Q: What is the target?

A: It is a bacterial methylated-DNA--protein-cysteine methyltransferase, a protein that repairs alkylated DNA.

Q: The target sequence is: MRSYYLYDFSIGTLRIATLEDAIVEISIVSGRKAHSEGEEKETILVQEAYKELKEYFEGTRRSFDLPLAPQGTMFQKRVWKALLDIPYGETRSYKQIAEVVGSPKGFRAVGLANNKNPIIIVVPCHRVIGADGSLVGYGGGLEVKDQLLRLEHTYLTGQQELL

The starting design, a 65-residue minibinder, is: MLTKEEKKYIDRAIEDLDDAYDLVEALANSFKMRGYEKYYEEAKDILEKIEDAIFNLYDIEFALQ

A model of the two together, with the target as the first chain:
Amino acid sequence: MRSYYLYDFSIGTLRIATLEDAIVEISIVSGRKAHSEGEEKETILVQEAYKELKEYFEGTRRSFDLPLAPQGTMFQKRVWKALLDIPYGETRSYKQIAEVVGSPKGFRAVGLANNKNPIIIVVPCHRVIGADGSLVGYGGGLEVKDQLLRLEHTYLTGQQELL
Amino acid sequence: MLTKEEKKYIDRAIEDLDDAYDLVEALANSFKMRGYEKYYEEAKDILEKIEDAIFNLYDIEFALQ
């Protein structure tokens, strides 16, 4: 059974959804259209995801330990899995991801799959940018992408300086 | 395992779907700008179907390479 809950963060209201024992969605939602498929229920797994996201936004968490089951085509899942390998505070180009997934000419399809990422932040679609450093891609606000990249850069640099 | 000709068909189909995507996206933007909300939403649904077709062609290619 699908369960979900809504939480407020600096980037907006996030819906965290689970199917059985795995996270299937983390997305930014608009106010009164926050209703979703499934039961609105703050399950233990949803609470764990919220805790880890809170720690991420506070700068104390750089990686996530959550069970993920994003739904999509095999190609989409290959792209999303490749995103998980992009380290905190780093970025990759769409072409670099296309090469990793074995489709070096498929950077448009990589961009489309990146835009369809159902589990933002934890699957770090914000870490994929244009080869010239520009913030381009499908879906999600460029403001949110920029905020997440700035957040990671700030804490990575600050934490290195404090050590 | 895909033959040389089958791979050529898949590559061409993906290219043609990329082109179709661009045209339908332009159509959707035009409908949105003109206030044709119903047809804008229908065009977005078509874009998603084109995306799915592209993703499925890659899935076939990976499965049979």

Where do they meet?

A: The target's site is mostly helical. It includes nonpolar M74, F75, A109, L112 and A113, positively charged R78, R108 and K116, and loop residues such as T73 and S103. The binder faces it with helices 1 and 2. All structures and binding outcomes here are computed predictions, and none has been measured.

Q: What do E51A and F62W do together in the binder's helix 2?

A: The design scores above the start and becomes the incumbent, the best so far, on which later mutations build. A51 gives up a salt bridge to target K116 and now only grazes L112. F62 lies against target F75, R78 and G102, whereas W62 keeps just R78. Tryptophan's broad ring may suit that arginine, but neither mutation can be credited alone.

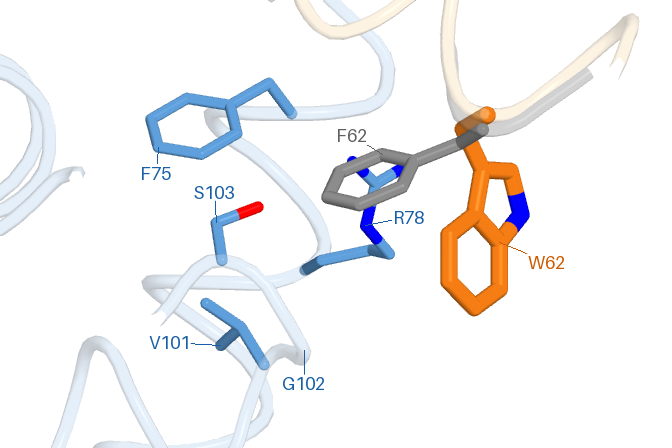
F62W is shown near target F75, R78 and G102, with the old side chain gray, the new one orange and target residues blue. Only one of the repeated predictions is pictured each time, with dashes for its possible hydrogen bonds; the text follows the consensus of the predictions, so the two can differ.

Q: And E48D, on the same helix?

A: It is predicted to bind better, so D48 is kept. Both acids form a salt bridge with target K116, but binder F55 now touches that lysine too. The shorter acid may hold K116 in a more useful position.

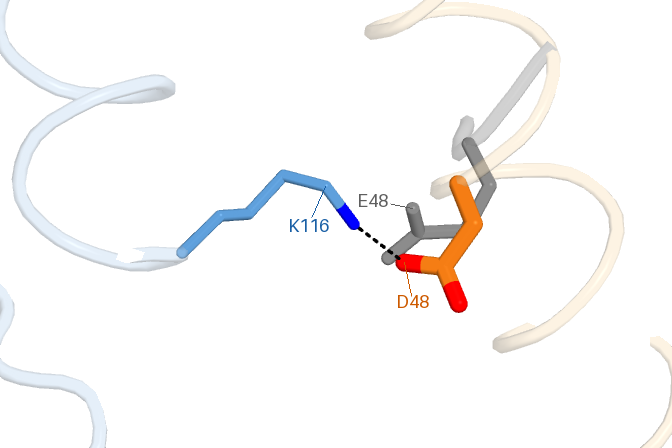
E48D is shown beside target K116.

Q: What about F55L with Y58F?

A: This design scores far below the incumbent and cannot be placed reliably on the target. In the incumbent, F55 nestles among target T73, F75, Q76, L112, A113 and K116, while Y58 meets F75, S103 and A109. Losing the ring at 55, the hydroxyl at 58, or both could be responsible.

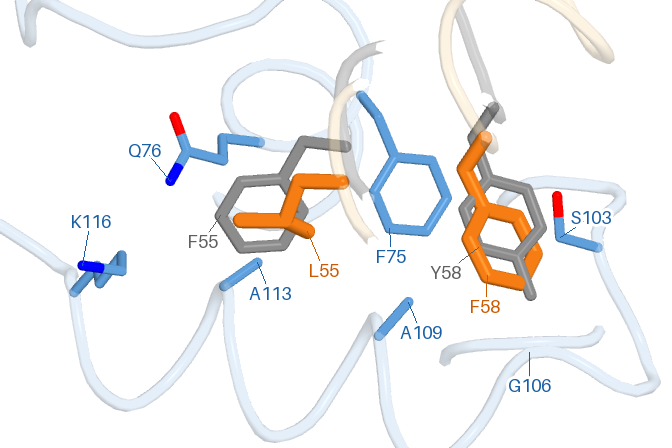
F55L and Y58F appear among target F75, Q76, S103, A109 and A113.

Q: How does E41I fare?

A: It scores about level with the incumbent, which stays. Neither glutamate nor isoleucine at this helix 2 position makes lasting contact with the target.

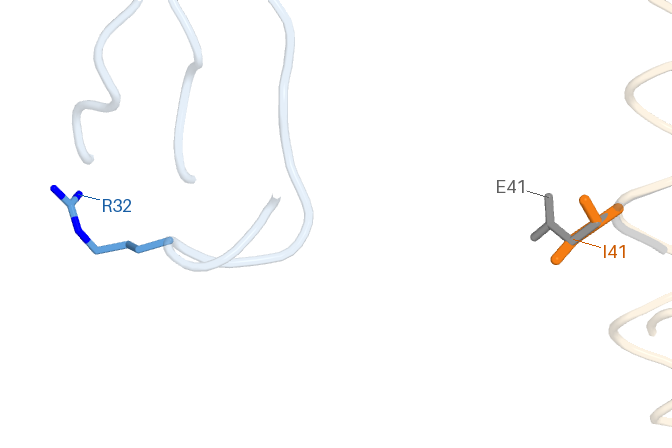
E41I is drawn with target R32.

Q: Suppose E41L comes with D48K?

A: Predicted binding is worse. L41 stays off the target, while K48 loses the salt bridge and only brushes target K116. Binder F55 also trades contact with K116 for A109. Repulsion between the lysines is the likelier cause, though the mutations are not separated.

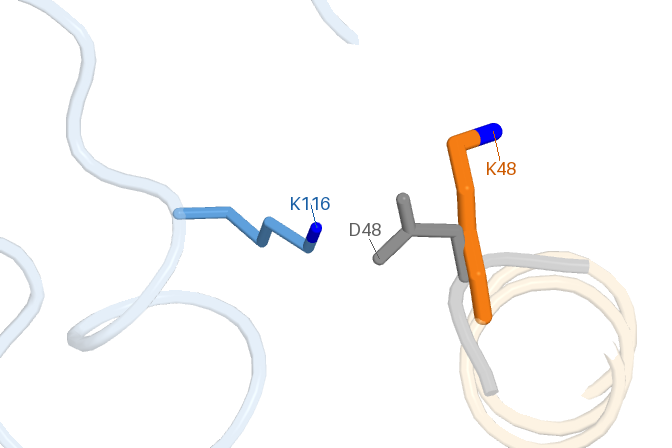
D48K is shown next to target K116.

Q: What happens with Y58K?

A: It scores below the incumbent. Lysine still leans on target F75 and hydrogen-bonds to S103, but loses tyrosine's contact with A109. The new bond apparently cannot replace the ring's packing.

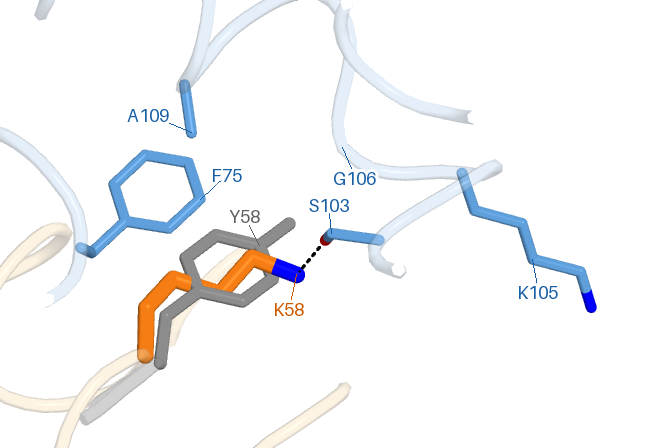
Y58K is shown with target F75, S103 and A109.

Q: And F55V?

A: The design is predicted to bind far worse, and no dependable bound arrangement emerges. Valine is probably too short to span the surface from target F75 to L112 and K116 as phenylalanine does. This time the loss traces to binder position 55 alone.

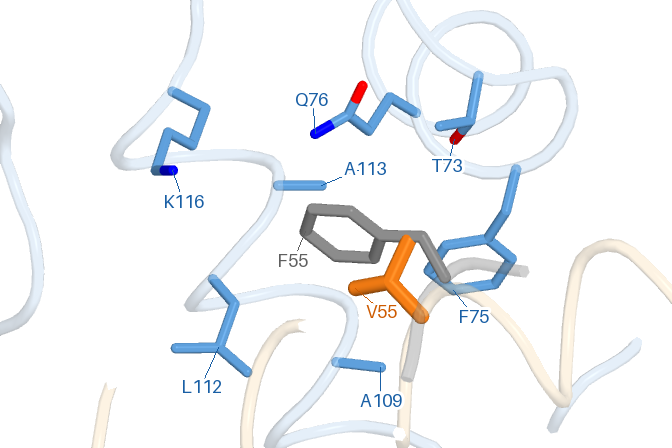
F55V appears amid target T73, F75, Q76, L112, A113 and K116.

Q: What does Y40Q do?

A: It scores much like the incumbent and is not kept. Neither side chain at this helix 2 position steadily touches the target, which probably explains the indifference.

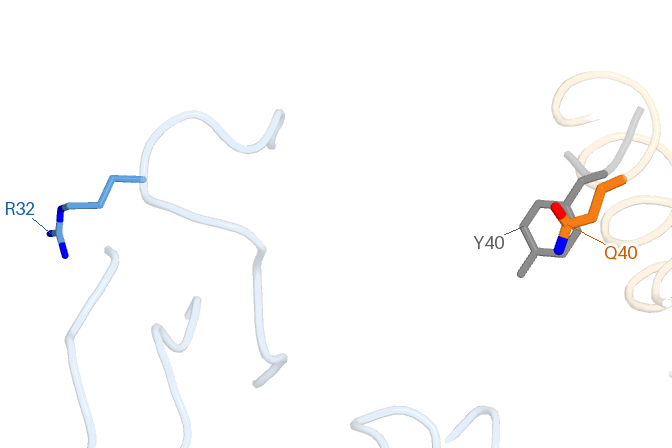
Y40Q is drawn with target R32.

Q: What about D18F, in helix 1?

A: It scores above the incumbent and replaces it. D18 rests against target R108 and forms a salt bridge with it. F18 loses the charge pairing but still lies along R108, and also reaches A109 and L112. Covering that nonpolar patch seems worth more than the salt bridge.

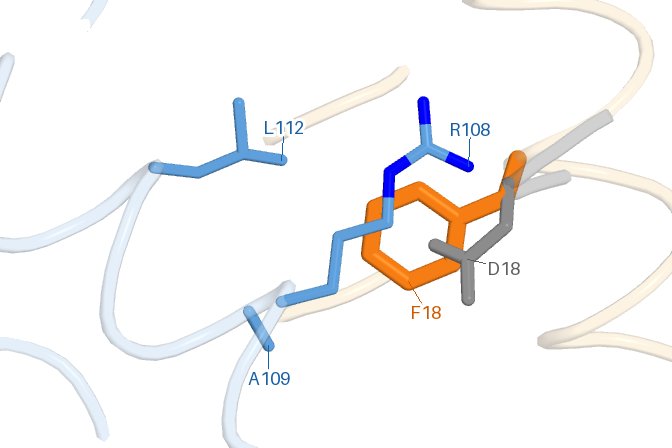
D18F is shown with target R108, A109 and L112.

Q: And F18M from there?

A: Predicted binding is about the same, so F18 stays. Methionine also meets target R108, A109 and L112, suggesting that nonpolar bulk serves here even without a ring.

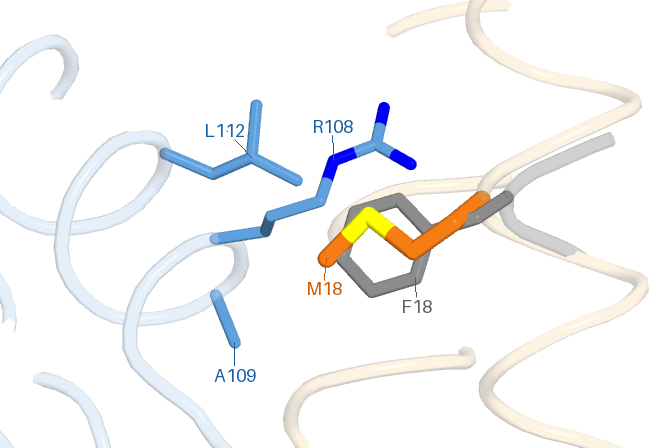
F18M appears beside target R108, A109 and L112.

Q: How do N56Y and D59K do in helix 2?

A: Together they score far below the incumbent, with no trustworthy placement. N56 only skims target T73, but D59 rests on M74 and hydrogen-bonds to the backbone of M74 and F75. Lysine cannot accept bonds from backbone NH groups as aspartate can, which may explain the loss, although the bulky tyrosine could contribute.

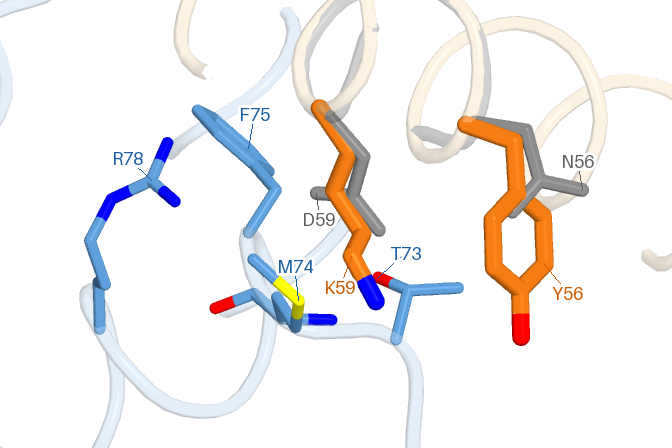
D59K and N56Y are laid onto the earlier design's pose, near target T73, M74 and F75.

Q: What about Y58R with W62D?

A: The pair is predicted to bind far worse. R58 keeps target F75 and hydrogen-bonds to S103, but drops tyrosine's contacts with G106 and A109. D62 swaps packing against target R78 for a salt bridge. Elsewhere, binder A51 and D59 gain contact with target L112 and T73, respectively. Polar bonds seem a poor exchange for these rings, though each mutation's share is unknown.

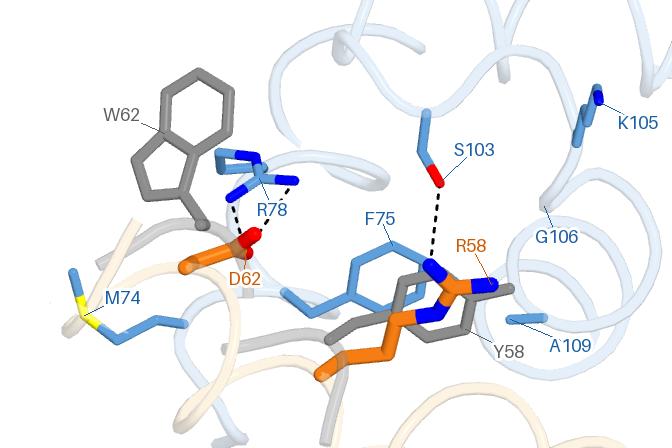
Y58R and W62D are shown with target F75, R78, S103, G106 and A109.

Q: And Y21D with D48W?

A: This design falls far below the incumbent, and its position on the target is uncertain. It removes both the helix 1 tyrosine that covers target L112 and the acid that pairs with K116. Either loss could matter.

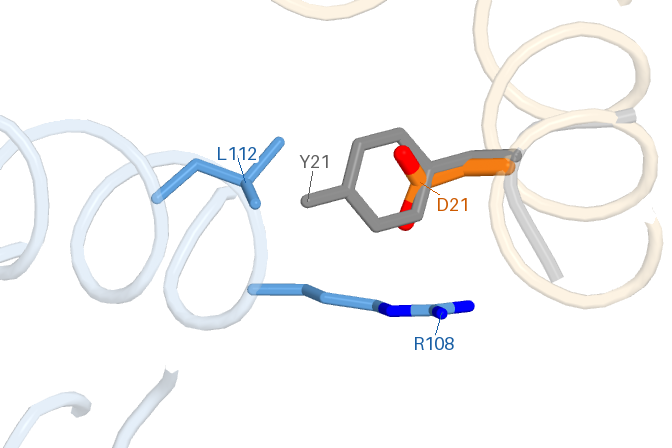
Y21D is overlaid on the earlier design's pose, near target R108 and L112.

Q: What comes of D59K with W62E?

A: Predicted binding is far worse, with no convincing complex. Gone are the aspartate that grips the target backbone and the ring against target R78. Both designs carrying D59K fare very poorly, which casts suspicion on it without isolating it.

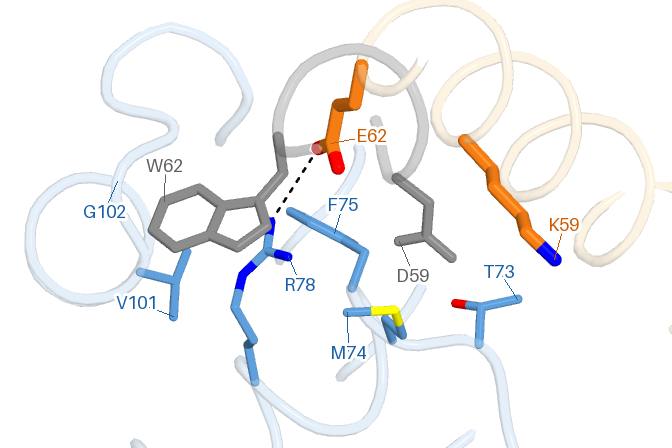
D59K and W62E appear with target M74, F75 and R78.

Q: How about Y21W with D59S?

A: It scores below the incumbent. W21 still covers target L112. S59 keeps the backbone hydrogen bonds to target M74 and F75 but stops packing against M74, which binder W62 now touches. A neutral serine may bond more weakly, but such similar contacts do not clearly explain the drop.

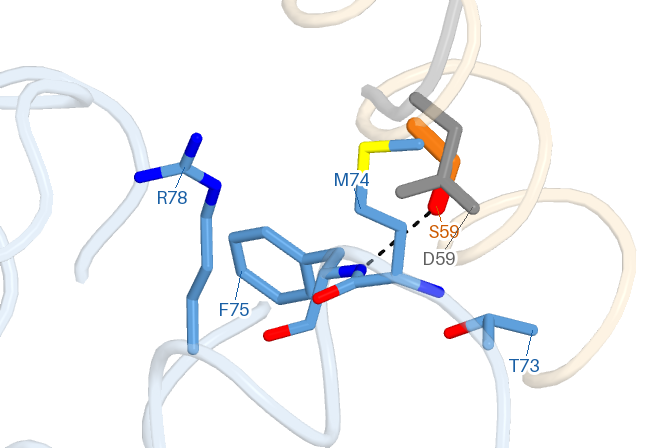
D59S is shown near target T73, M74 and F75.

Q: And F18W?

A: It roughly ties with the incumbent, so F18 remains. Tryptophan meets the same target R108, A109 and L112. Binder A51, F55 and D59 gain contacts with target L112, A109 and F75, respectively, without evident benefit.

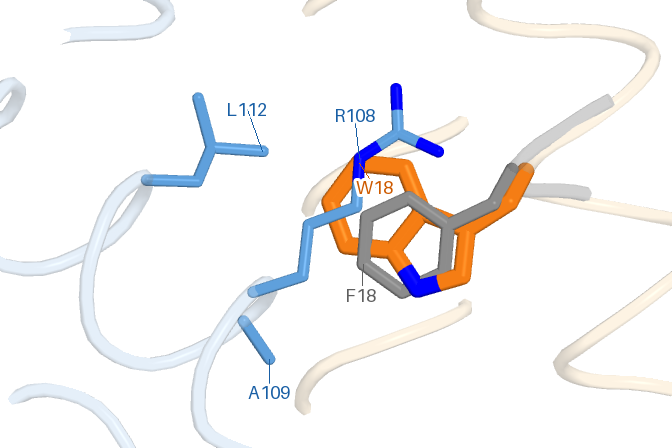
F18W is drawn with target R108, A109 and L112.

Q: Which design is best overall?

A: The one carrying D18F, E48D, E51A and F62W. It is predicted to bind far better than the start, with a confidently modelled interface in which A51 now touches target K116.

Its sequence is: MLTKEEKKYIDRAIEDLFDAYDLVEALANSFKMRGYEKYYEEAKDILDKIADAIFNLYDIEWALQ

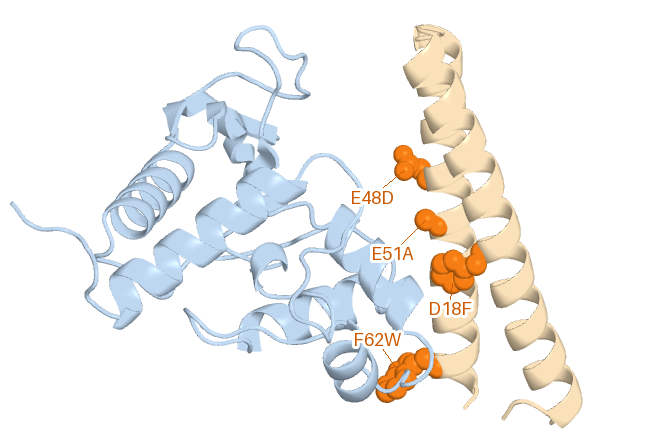
The whole final complex shows the target pale blue and the binder pale orange, with side chains that differ from the start as orange spheres.

Q: So what does this target want from a binder?

A: The predictions favor aromatic packing from helix 2, with F55 between target F75 and L112, and Y58 against F75 and A109. Binder position 18 does best with a large nonpolar side chain over target R108, A109 and L112, and phenylalanine, methionine and tryptophan serve about equally. Position 48 favors an acid facing target K116, aspartate more than glutamate.

With support only from paired mutations, they also favor D59 at the backbone of target M74 and F75, Y21 on target L112, and W62 on target R78 together with a small A51. Binder D22 pairs with target R108, but is never varied.

They argue against shrinking F55 or putting lysine at 58 and, less certainly, against lysine at 48 or 59 and acids at 21 or 62. Y40Q and E41I, which make no lasting target contact, offer no predicted gain.